Design review: candidate binders for a ThuA-like domain-containing protein

The target is a ThuA-like domain-containing protein from Actinomycetota.

Target sequence: MTVDSALIVAGGSHGHDFPATAQALAGVLRDHGLAVDIVDEPDEAWSAMLDRPEPYGMLAVNGLRFGMTHPRYNALRDRWAYRTPPAADAALDRHLAAGSSVFSVHTGCICFDDWDRWSRVLGRQWSWDEQRLSWHPELAPIRVEPAESLGDPFQIVDEVYTDMIDLSDVDVLARCSGQPVVWTRHEAASRVGVTTVGHGVDTYENDSYRRLLDGLVGWLVNG
Starting binder sequence: MRELLKQLTPKMLEALGDVDVEEIAEEVQEAQDDSPPPEAAQIELRAVAELREWLEVAVEAVEDSDDEEKRELIKQALELVKKEERRAREAAQ

In silico complex, binder last:
Amino acid sequence: MTVDSALIVAGGSHGHDFPATAQALAGVLRDHGLAVDIVDEPDEAWSAMLDRPEPYGMLAVNGLRFGMTHPRYNALRDRWAYRTPPAADAALDRHLAAGSSVFSVHTGCICFDDWDRWSRVLGRQWSWDEQRLSWHPELAPIRVEPAESLGDPFQIVDEVYTDMIDLSDVDVLARCSGQPVVWTRHEAASRVGVTTVGHGVDTYENDSYRRLLDGLVGWLVNG
Amino acid sequence: MRELLKQLTPKMLEALGDVDVEEIAEEVQEAQDDSPPPEAAQIELRAVAELREWLEVAVEAVEDSDDEEKRELIKQALELVKKEERRAREAAQ
Repeated sequence: MTVDSALIVAGGSHGHDFPATAQALAGVLRDHGLAVDIVDEPDEAWSAMLDRPEPYGMLAVNGLRFGMTHPRYNALRDRWAYRTPPAADAALDRHLAAGSSVFSVHTGCICFDDWDRWSRVLGRQWSWDEQRLSWHPELAPIRVEPAESLGDPFQIVDEVYTDMIDLSDVDVLARCSGQPVVWTRHEAASRVGVTTVGHGVDTYENDSYRRLLDGLVGWLVNG
Repeated sequence: MRELLKQLTPKMLEALGDVDVEEIAEEVQEAQDDSPPPEAAQIELRAVAELREWLEVAVEAVEDSDDEEKRELIKQALELVKKEERRAREAAQ
């Protein structure tokens, strides 16, 4: 059995311990047999994806990097704003042509707001439109409701991303308060998975969530 | 939001700088006045959550500042907003 490989793009601004959650995510992926590389800058990710002789089998994004054009981010913009370069498109082209999977974790769906393709690959978009701005309540105990065949409802302490825009049909694996929180889709030959929970390492320690996550990761790796 | 305005001190409001909490509270009240009670509760929750995001950014922005009083005032304001958000969330349930 050939061991497959994944690249985690971590790092980002406020309110998160990305080093810790990136390591928790890496642990899950390694349990599924993947060799895992972690980078903290998206530009390092695109370079690694383009320069590696064999394509990664999975790109996972658990970071928070976006344009920060909304006025509330003025104080962070100089340090944290990110403008997606043409290299990102080239890297994703190579990745998808190889049939490699894409996995967006928590804040990953907020990333790369200047790159419409990212949201189209994920199937749902974090909106920065003032008339429909996506948002989330504070960390709190929330009730995750898996699809009927995937298990019983369970509780974690996390955030519910709310008022995201639907861009395509997705297969919703779990909801919270009516909002999709775990879903899948296909982008050509590539499998795409998204989980919008995973704010802290505590979420990875919940047995029911871990079971759902293991099912998702297994599907992303093997089909 | 009006309850939150009673709890924020003048020093906290000064430390927040660009955030006009009074204007936000007025805009929220106007939107609530035009809405049925379930929608009005959701409007309140969203507004407090958006103010919390401003303050989480502000905490990050001053983390490396030598001005310990400002850092503490912003952290205290964030905790007050979080408390109000929990109250708003319970009211919206």

All structures and outcomes here, including every statement about binding, come from computation; nothing has been measured at the bench.

1. So here's the deal with the L45W + R46D + K82H candidate: it is predicted to bind the target much worse than the starting design, which stays the parent sequence. L45 and R46 sit on binder helix 4, K82 on helix 5. In the parent sequence, L45 packs against the target's W135, and R46 reaches the backbone of L133, W135 and the acidic D163. W45 finds no steady contact and D46 only grazes W135, while H82 still touches E138. A likely factor is charge: R46D puts an acid where a base had paired with D163.

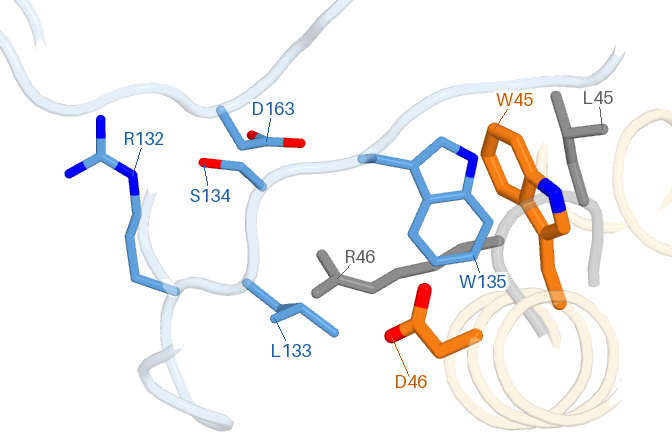
Binder changes L45W and R46D in orange over the old side chains in gray, with target residues R132, L133, S134, W135 and D163 in blue. Here and below, any dashes link polar atoms that lie close in one sampled model; the text counts only contacts that most of the models share.

2. The K11E + V19L + S35K candidate is predicted to bind more strongly than the parent sequence, so all three changes are carried forward. K11 is on binder helix 2, while V19 and S35 are in loops. None of them has steady contact with the target, before or after. The contacts therefore don't explain the predicted gain, and nothing here separates one change from another.

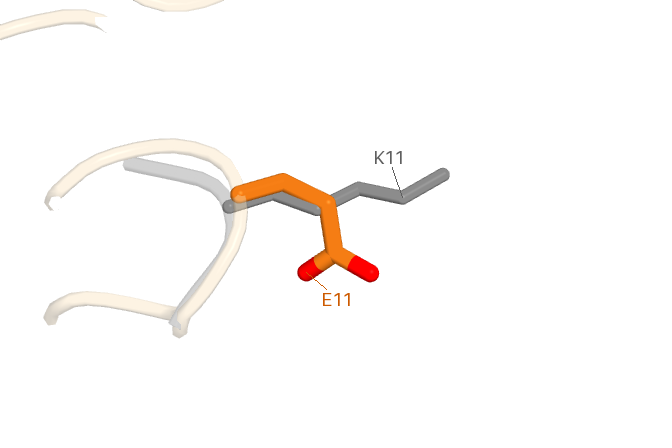
Binder change K11E, with no target residue close enough to be drawn.

3. The A49M + E85I candidate is set against the parent sequence, and its predicted binding is inferior; neither change is kept. A49, on binder helix 4, packs against the target's W135, and M49 does too, adding P137. On helix 5, E85 packs on the target's P137 and E138 and hydrogen-bonds to the backbone of E138; I85 has no steady contact. Isoleucine's side chain cannot make that hydrogen bond, which may outweigh what the methionine adds.

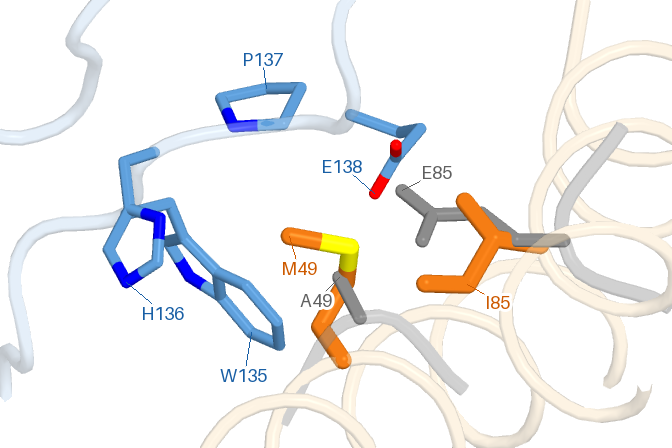
Binder changes A49M and E85I beside target residues W135, H136, P137 and E138.

4. So here's the deal with the E50D + E53F candidate: it is predicted to bind the target better, and both changes join the parent sequence. Both positions are on binder helix 4. E50 only grazes the target's R72 and L133, and D50 still only grazes R72. E53 hydrogen-bonds to the target's H14 and Y73 and packs on R72; F53 gives up those bonds and lies against R72, W135 and H136 instead. The binder's V57 loses H14 and its E85 loses P137. An aromatic ring plausibly suits W135 and H136, though the two changes are not tested apart.

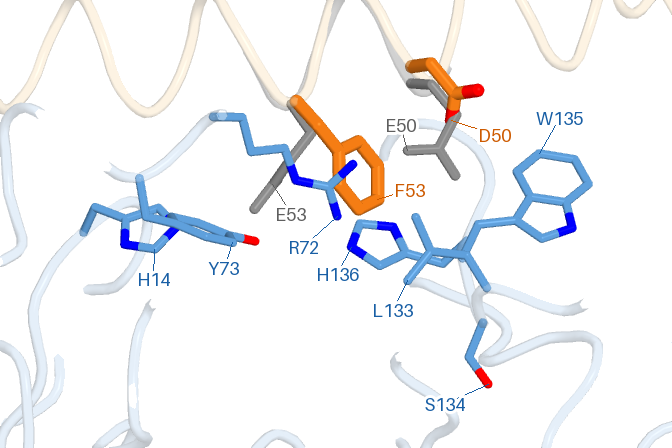
Binder changes E53F and E50D beside target residues H14, R72, Y73, L133, S134, W135 and H136.

5. The F53V + E60I + K82I candidate is predicted to bind much less strongly than the parent sequence, which stands unchanged. F53 and E60 are on binder helix 4, K82 on helix 5. F53 covers the target's R72, W135 and H136, E60 packs on H14 and L76, and K82 lies along E138. All three replacements lack steady contact, and the whole binder shifts in the model. Valine is smaller than phenylalanine and isoleucine carries no charge, so both the ring and the charged side chains may be missed.

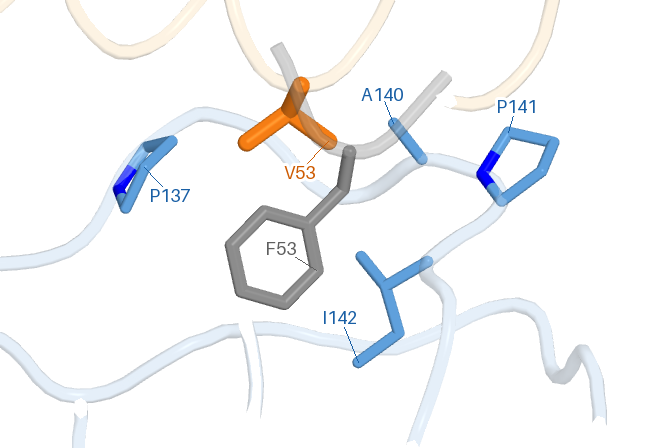
Binder change F53V, with the old binder laid onto the new pose, near target residues P137, A140, P141 and I142.

6. The R46Y + D50S + V57D candidate is set against the parent sequence, and its predicted binding is far inferior; nothing is carried forward. All three positions are on binder helix 4. R46 hydrogen-bonds to the backbone of the target's L133 and packs on W135, D50 grazes R72, and V57 packs on Y73 and L76. With the changes, the model cannot place the binder reliably, so no new contacts can be read. One possible reason is V57D, which puts a charge where a greasy side chain met L76.

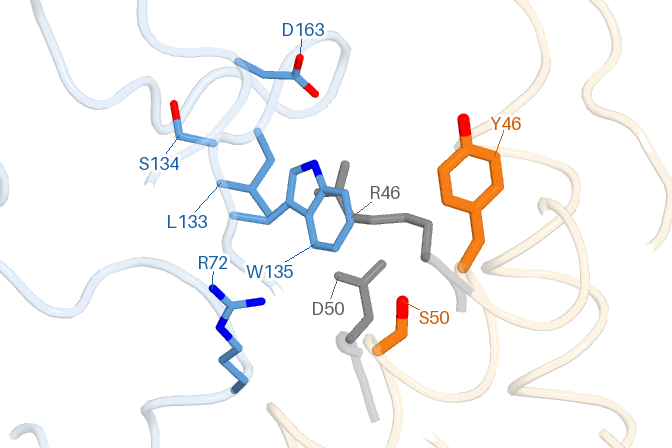
Binder changes R46Y and D50S, laid onto the earlier design's pose, near target residues R72, L133, S134, W135 and D163.

7. So here's the deal with the R52Y + F53Y + E85L candidate: it is predicted to bind the target much worse, and the parent sequence stays as it is. On binder helix 4, R52 hydrogen-bonds to the backbone of the target's H136 and packs on E138; Y52 keeps only the packing. Y53 holds all of F53's contacts and adds a hydrogen bond to the backbone of H136. On helix 5, L85 loses E85's hydrogen bond to the backbone of E138 and merely grazes the loop. The loss may therefore lie more with R52Y and E85L than with F53Y, but this candidate cannot settle it.

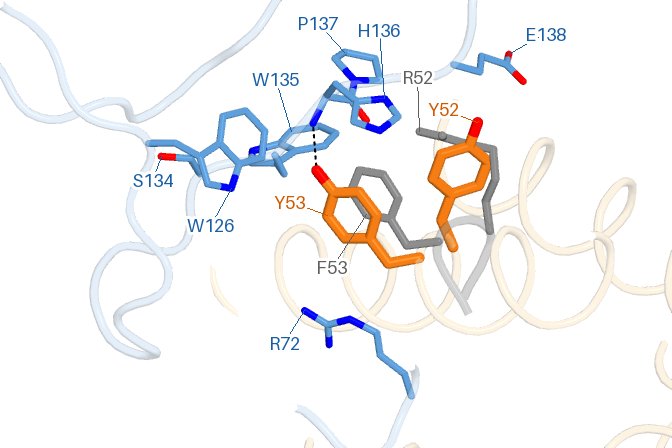
Binder changes F53Y and R52Y beside target residues R72, W126, S134, W135, H136, P137 and E138.

8. The A49L + F53I + K82Q candidate is predicted to bind much less strongly, and no change is kept. On binder helix 4, L49 still packs on the target's W135 as A49 does, but I53 holds only R72, where F53 also covers W135 and H136. On helix 5, Q82 barely reaches E138, which K82 packs against. Nearby, the binder's L45 loses W135 and its R89 loses both P137 and the backbone of E138, while R86 picks up E138. Isoleucine has no aromatic ring to offer W135 and H136, a plausible part of the drop.

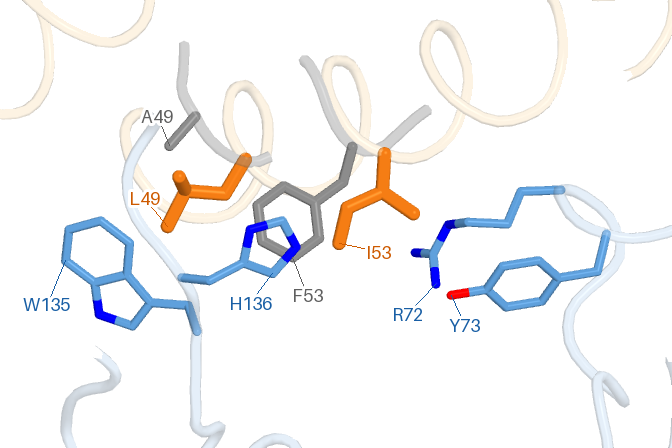
Binder changes F53I and A49L beside target residues R72, Y73, W135 and H136.

9. The D50Q + F53W + V57K candidate is set against the parent sequence, and its predicted binding is far inferior; the parent sequence is unchanged. These helix 4 positions face the target's R72 (D50, lightly), R72, W135 and H136 (F53), and Y73 and L76 (V57). The model finds no dependable placement for the new binder. V57K may contribute, since it brings a charge to a greasy contact with L76. Whether tryptophan alone would be tolerated at 53 stays open.

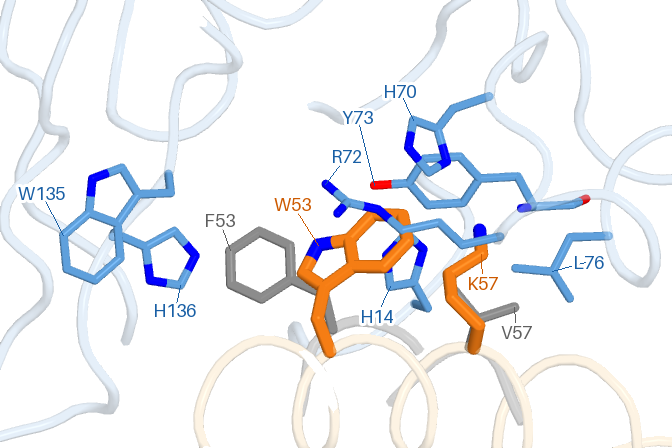
Binder changes F53W and V57K, laid onto the earlier design's pose, near target residues H14, H70, R72, Y73, L76, W135 and H136.

10. So here's the deal with the L8F + I24L + D50E candidate: it is predicted to bind the target better, and all three changes enter the parent sequence. L8, in a binder loop, and I24, on helix 3, have no steady target contact before or after. On helix 4, D50 only grazes the target's R72, whereas E50 forms a salt bridge with it. On helix 5, K82 gains a salt bridge with the target's E138 as R86 loses one. The longer acid may reach R72 more easily, although the same glutamate only grazed it in the starting design, and the two distant changes may matter as well.

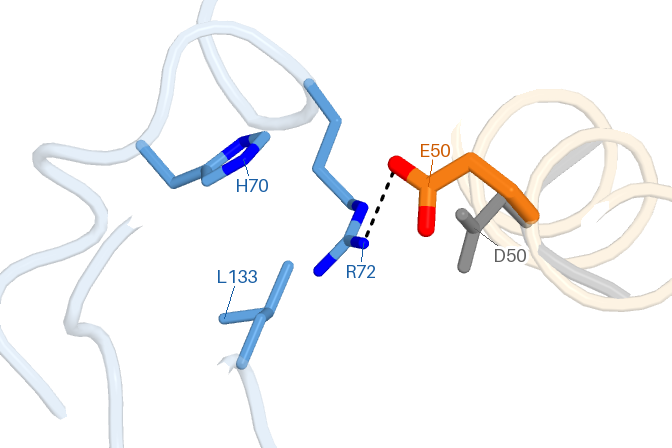
Binder change D50E beside target residues H70, R72 and L133.

11. The A49V + F53K + E56L candidate is predicted to bind much less strongly, so the parent sequence stands. All three changes are on binder helix 4. V49 still packs on the target's W135. K53 keeps R72 but loses W135 and H136, which F53 covers. E56 sits near the target's E138, acid against acid, and L56 removes that repulsion without making steady contact of its own. The binder's V57 gains H14. A likely cost is F53K, which sets a positive charge beside the positive R72.

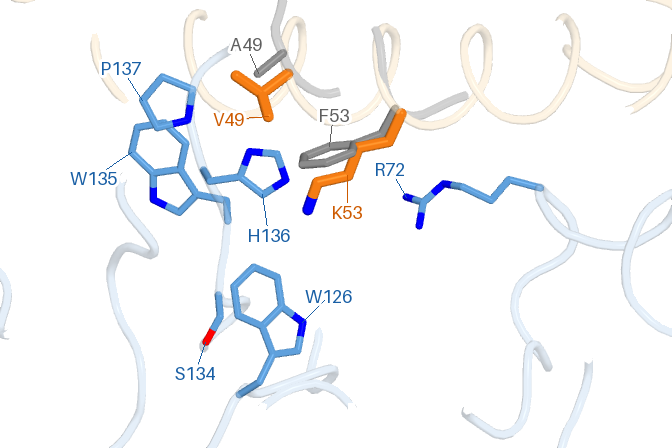
Binder changes F53K and A49V beside target residues R72, W126, S134, W135, H136 and P137.

12. The A49Y + D64W + E85H candidate is set against the parent sequence, and its predicted binding is far inferior; none of it is kept. A49, on binder helix 4, packs on the target's W135. D64, in a loop, forms a salt bridge with R79, and E85, on helix 5, hydrogen-bonds to the backbone of E138. The changed binder has no reliable modelled placement. Tyrosine is far bulkier than alanine and tryptophan cannot form a salt bridge with R79, so either could be at fault.

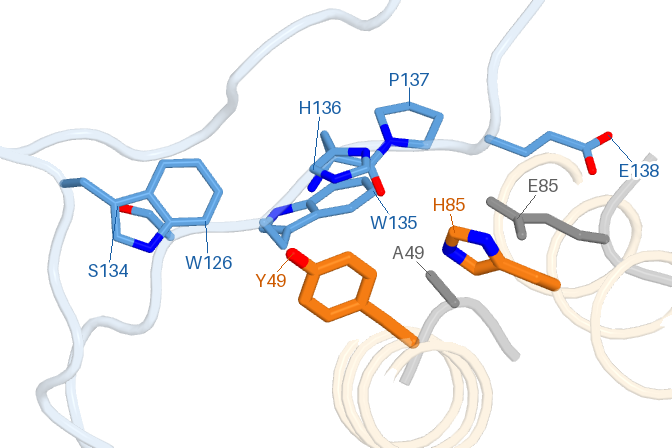
Binder changes A49Y and E85H beside target residues W126, S134, W135, H136, P137 and E138.

13. So here's the deal with the R46K + E50I + E85I candidate: it is predicted to bind the target much worse, and the parent sequence is kept. On binder helix 4, K46 retains R46's contacts with the target's L133 and W135 and adds a salt bridge with D163. I50 trades the salt bridge with R72 for packing on L133. On helix 5, I85 still touches E138 but loses the hydrogen bond to its backbone. F53 also lets go of R72 and W135. Losing the acid that pairs with R72 is a plausible cause, more so than R46K.

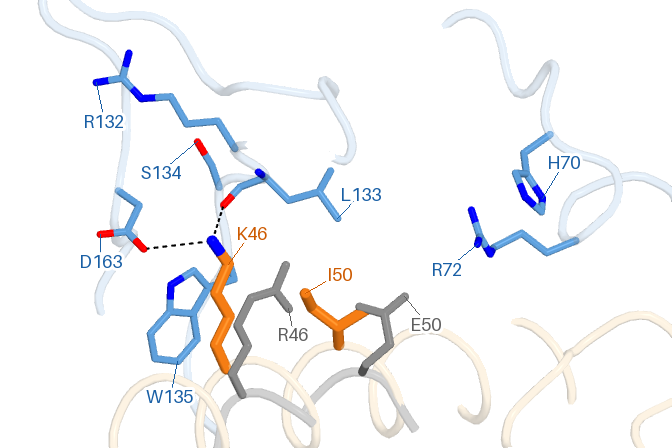
Binder changes R46K and E50I beside target residues H70, R72, R132, L133, S134, W135 and D163.

14. The M12E + Q32E + F53E candidate is predicted to bind less strongly than the parent sequence, which remains in place. M12 and Q32, on binder helices 2 and 3, have no steady target contact before or after. On helix 4, E53 still packs on the target's R72 and hydrogen-bonds to H136, but it loses the packing on W135 that F53 provides. The interface difference thus centers on position 53, where a charged side chain probably suits W135 less well than a ring.

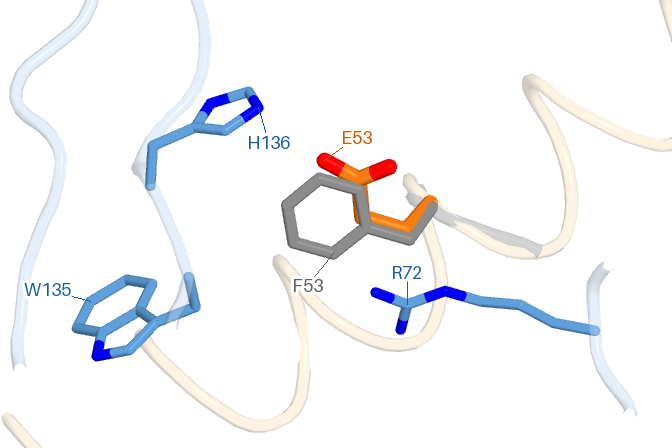
Binder change F53E beside target residues R72, W135 and H136.

15. The W54F + V57N + R89Y candidate is set against the parent sequence, and its predicted binding is indistinguishable; the changes are not carried forward. On binder helix 4, F54 packs on the target's P71 and R72 just as W54 does, and N57 keeps Y73 and L76 while adding a hydrogen bond to the backbone of R72. On helix 5, Y89 still packs on P137 but loses R89's hydrogen bond to the backbone of E138. One polar contact gained and one lost may roughly cancel.

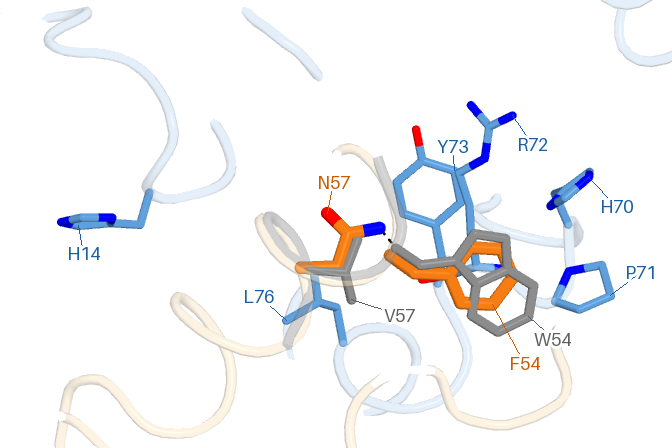
Binder changes V57N and W54F beside target residues H14, H70, P71, R72, Y73 and L76.

16. So here's the deal with the E60N + E85Q candidate: it is predicted to bind the target much worse, and the parent sequence stays. E60, on binder helix 4, packs on the target's H14 and L76; E85, on helix 5, packs on E138 and hydrogen-bonds to its backbone. The model no longer places the binder with any confidence. Asparagine is shorter than glutamate and may reach H14 and L76 less well, but the contacts do not show why two modest changes cost so much.

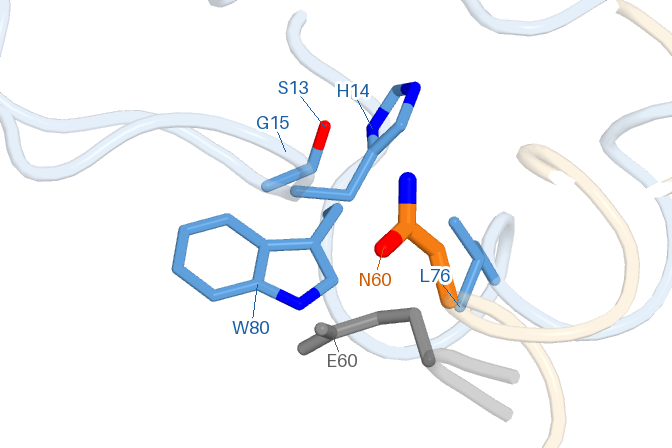
Binder change E60N, laid onto the earlier design's pose, near target residues S13, H14, G15, L76 and W80.

The best candidate overall is the one from paragraph 10, predicted to bind far better than the starting design. It differs from that design by L8F, K11E, V19L, I24L, S35K and E53F; position 50 is glutamate again.

Final binder sequence: MRELLKQFTPEMLEALGDLDVEELAEEVQEAQDDKPPPEAAQIELRAVAELRFWLEVAVEAVEDSDDEEKRELIKQALELVKKEERRAREAAQ

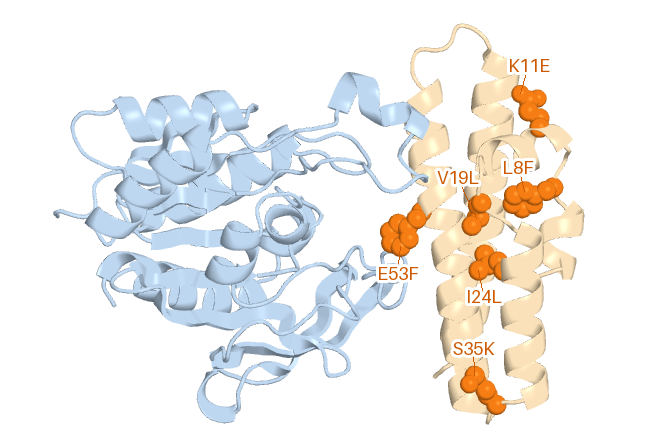
The whole final complex, target in pale blue and binder in pale orange, with the side chains that differ from the starting design as orange spheres.

What this target wants from a binder, as far as the predictions favor anything, is a helix laid along its R72 and the loop from L133 to E138, with a second helix closing over P137 and E138. Position 53 matters most clearly: phenylalanine, covering R72, W135 and H136, is favored, and every candidate that replaces it is predicted to do worse, though always with other changes alongside. Aliphatic or charged side chains there lose part of that cover; tyrosine keeps it, so its own effect stays open. Position 50 favors an acid facing R72, and position 46 a base near L133, W135 and D163; lysine keeps those contacts. Position 49 is best left as alanine, since larger side chains appear only in weaker candidates, even when they still touch W135. Position 57 favors an uncharged side chain against Y73 and L76, with asparagine apparently tolerated. Keep R52 and E85, which hold the loop's backbone, K82 beside E138, and E60 against H14 and L76, though none of these is tested alone. W54 and R89 look more forgiving. Finally, changes far from the interface are part of two of the three predicted gains, so they deserve attention even where contacts cannot explain them.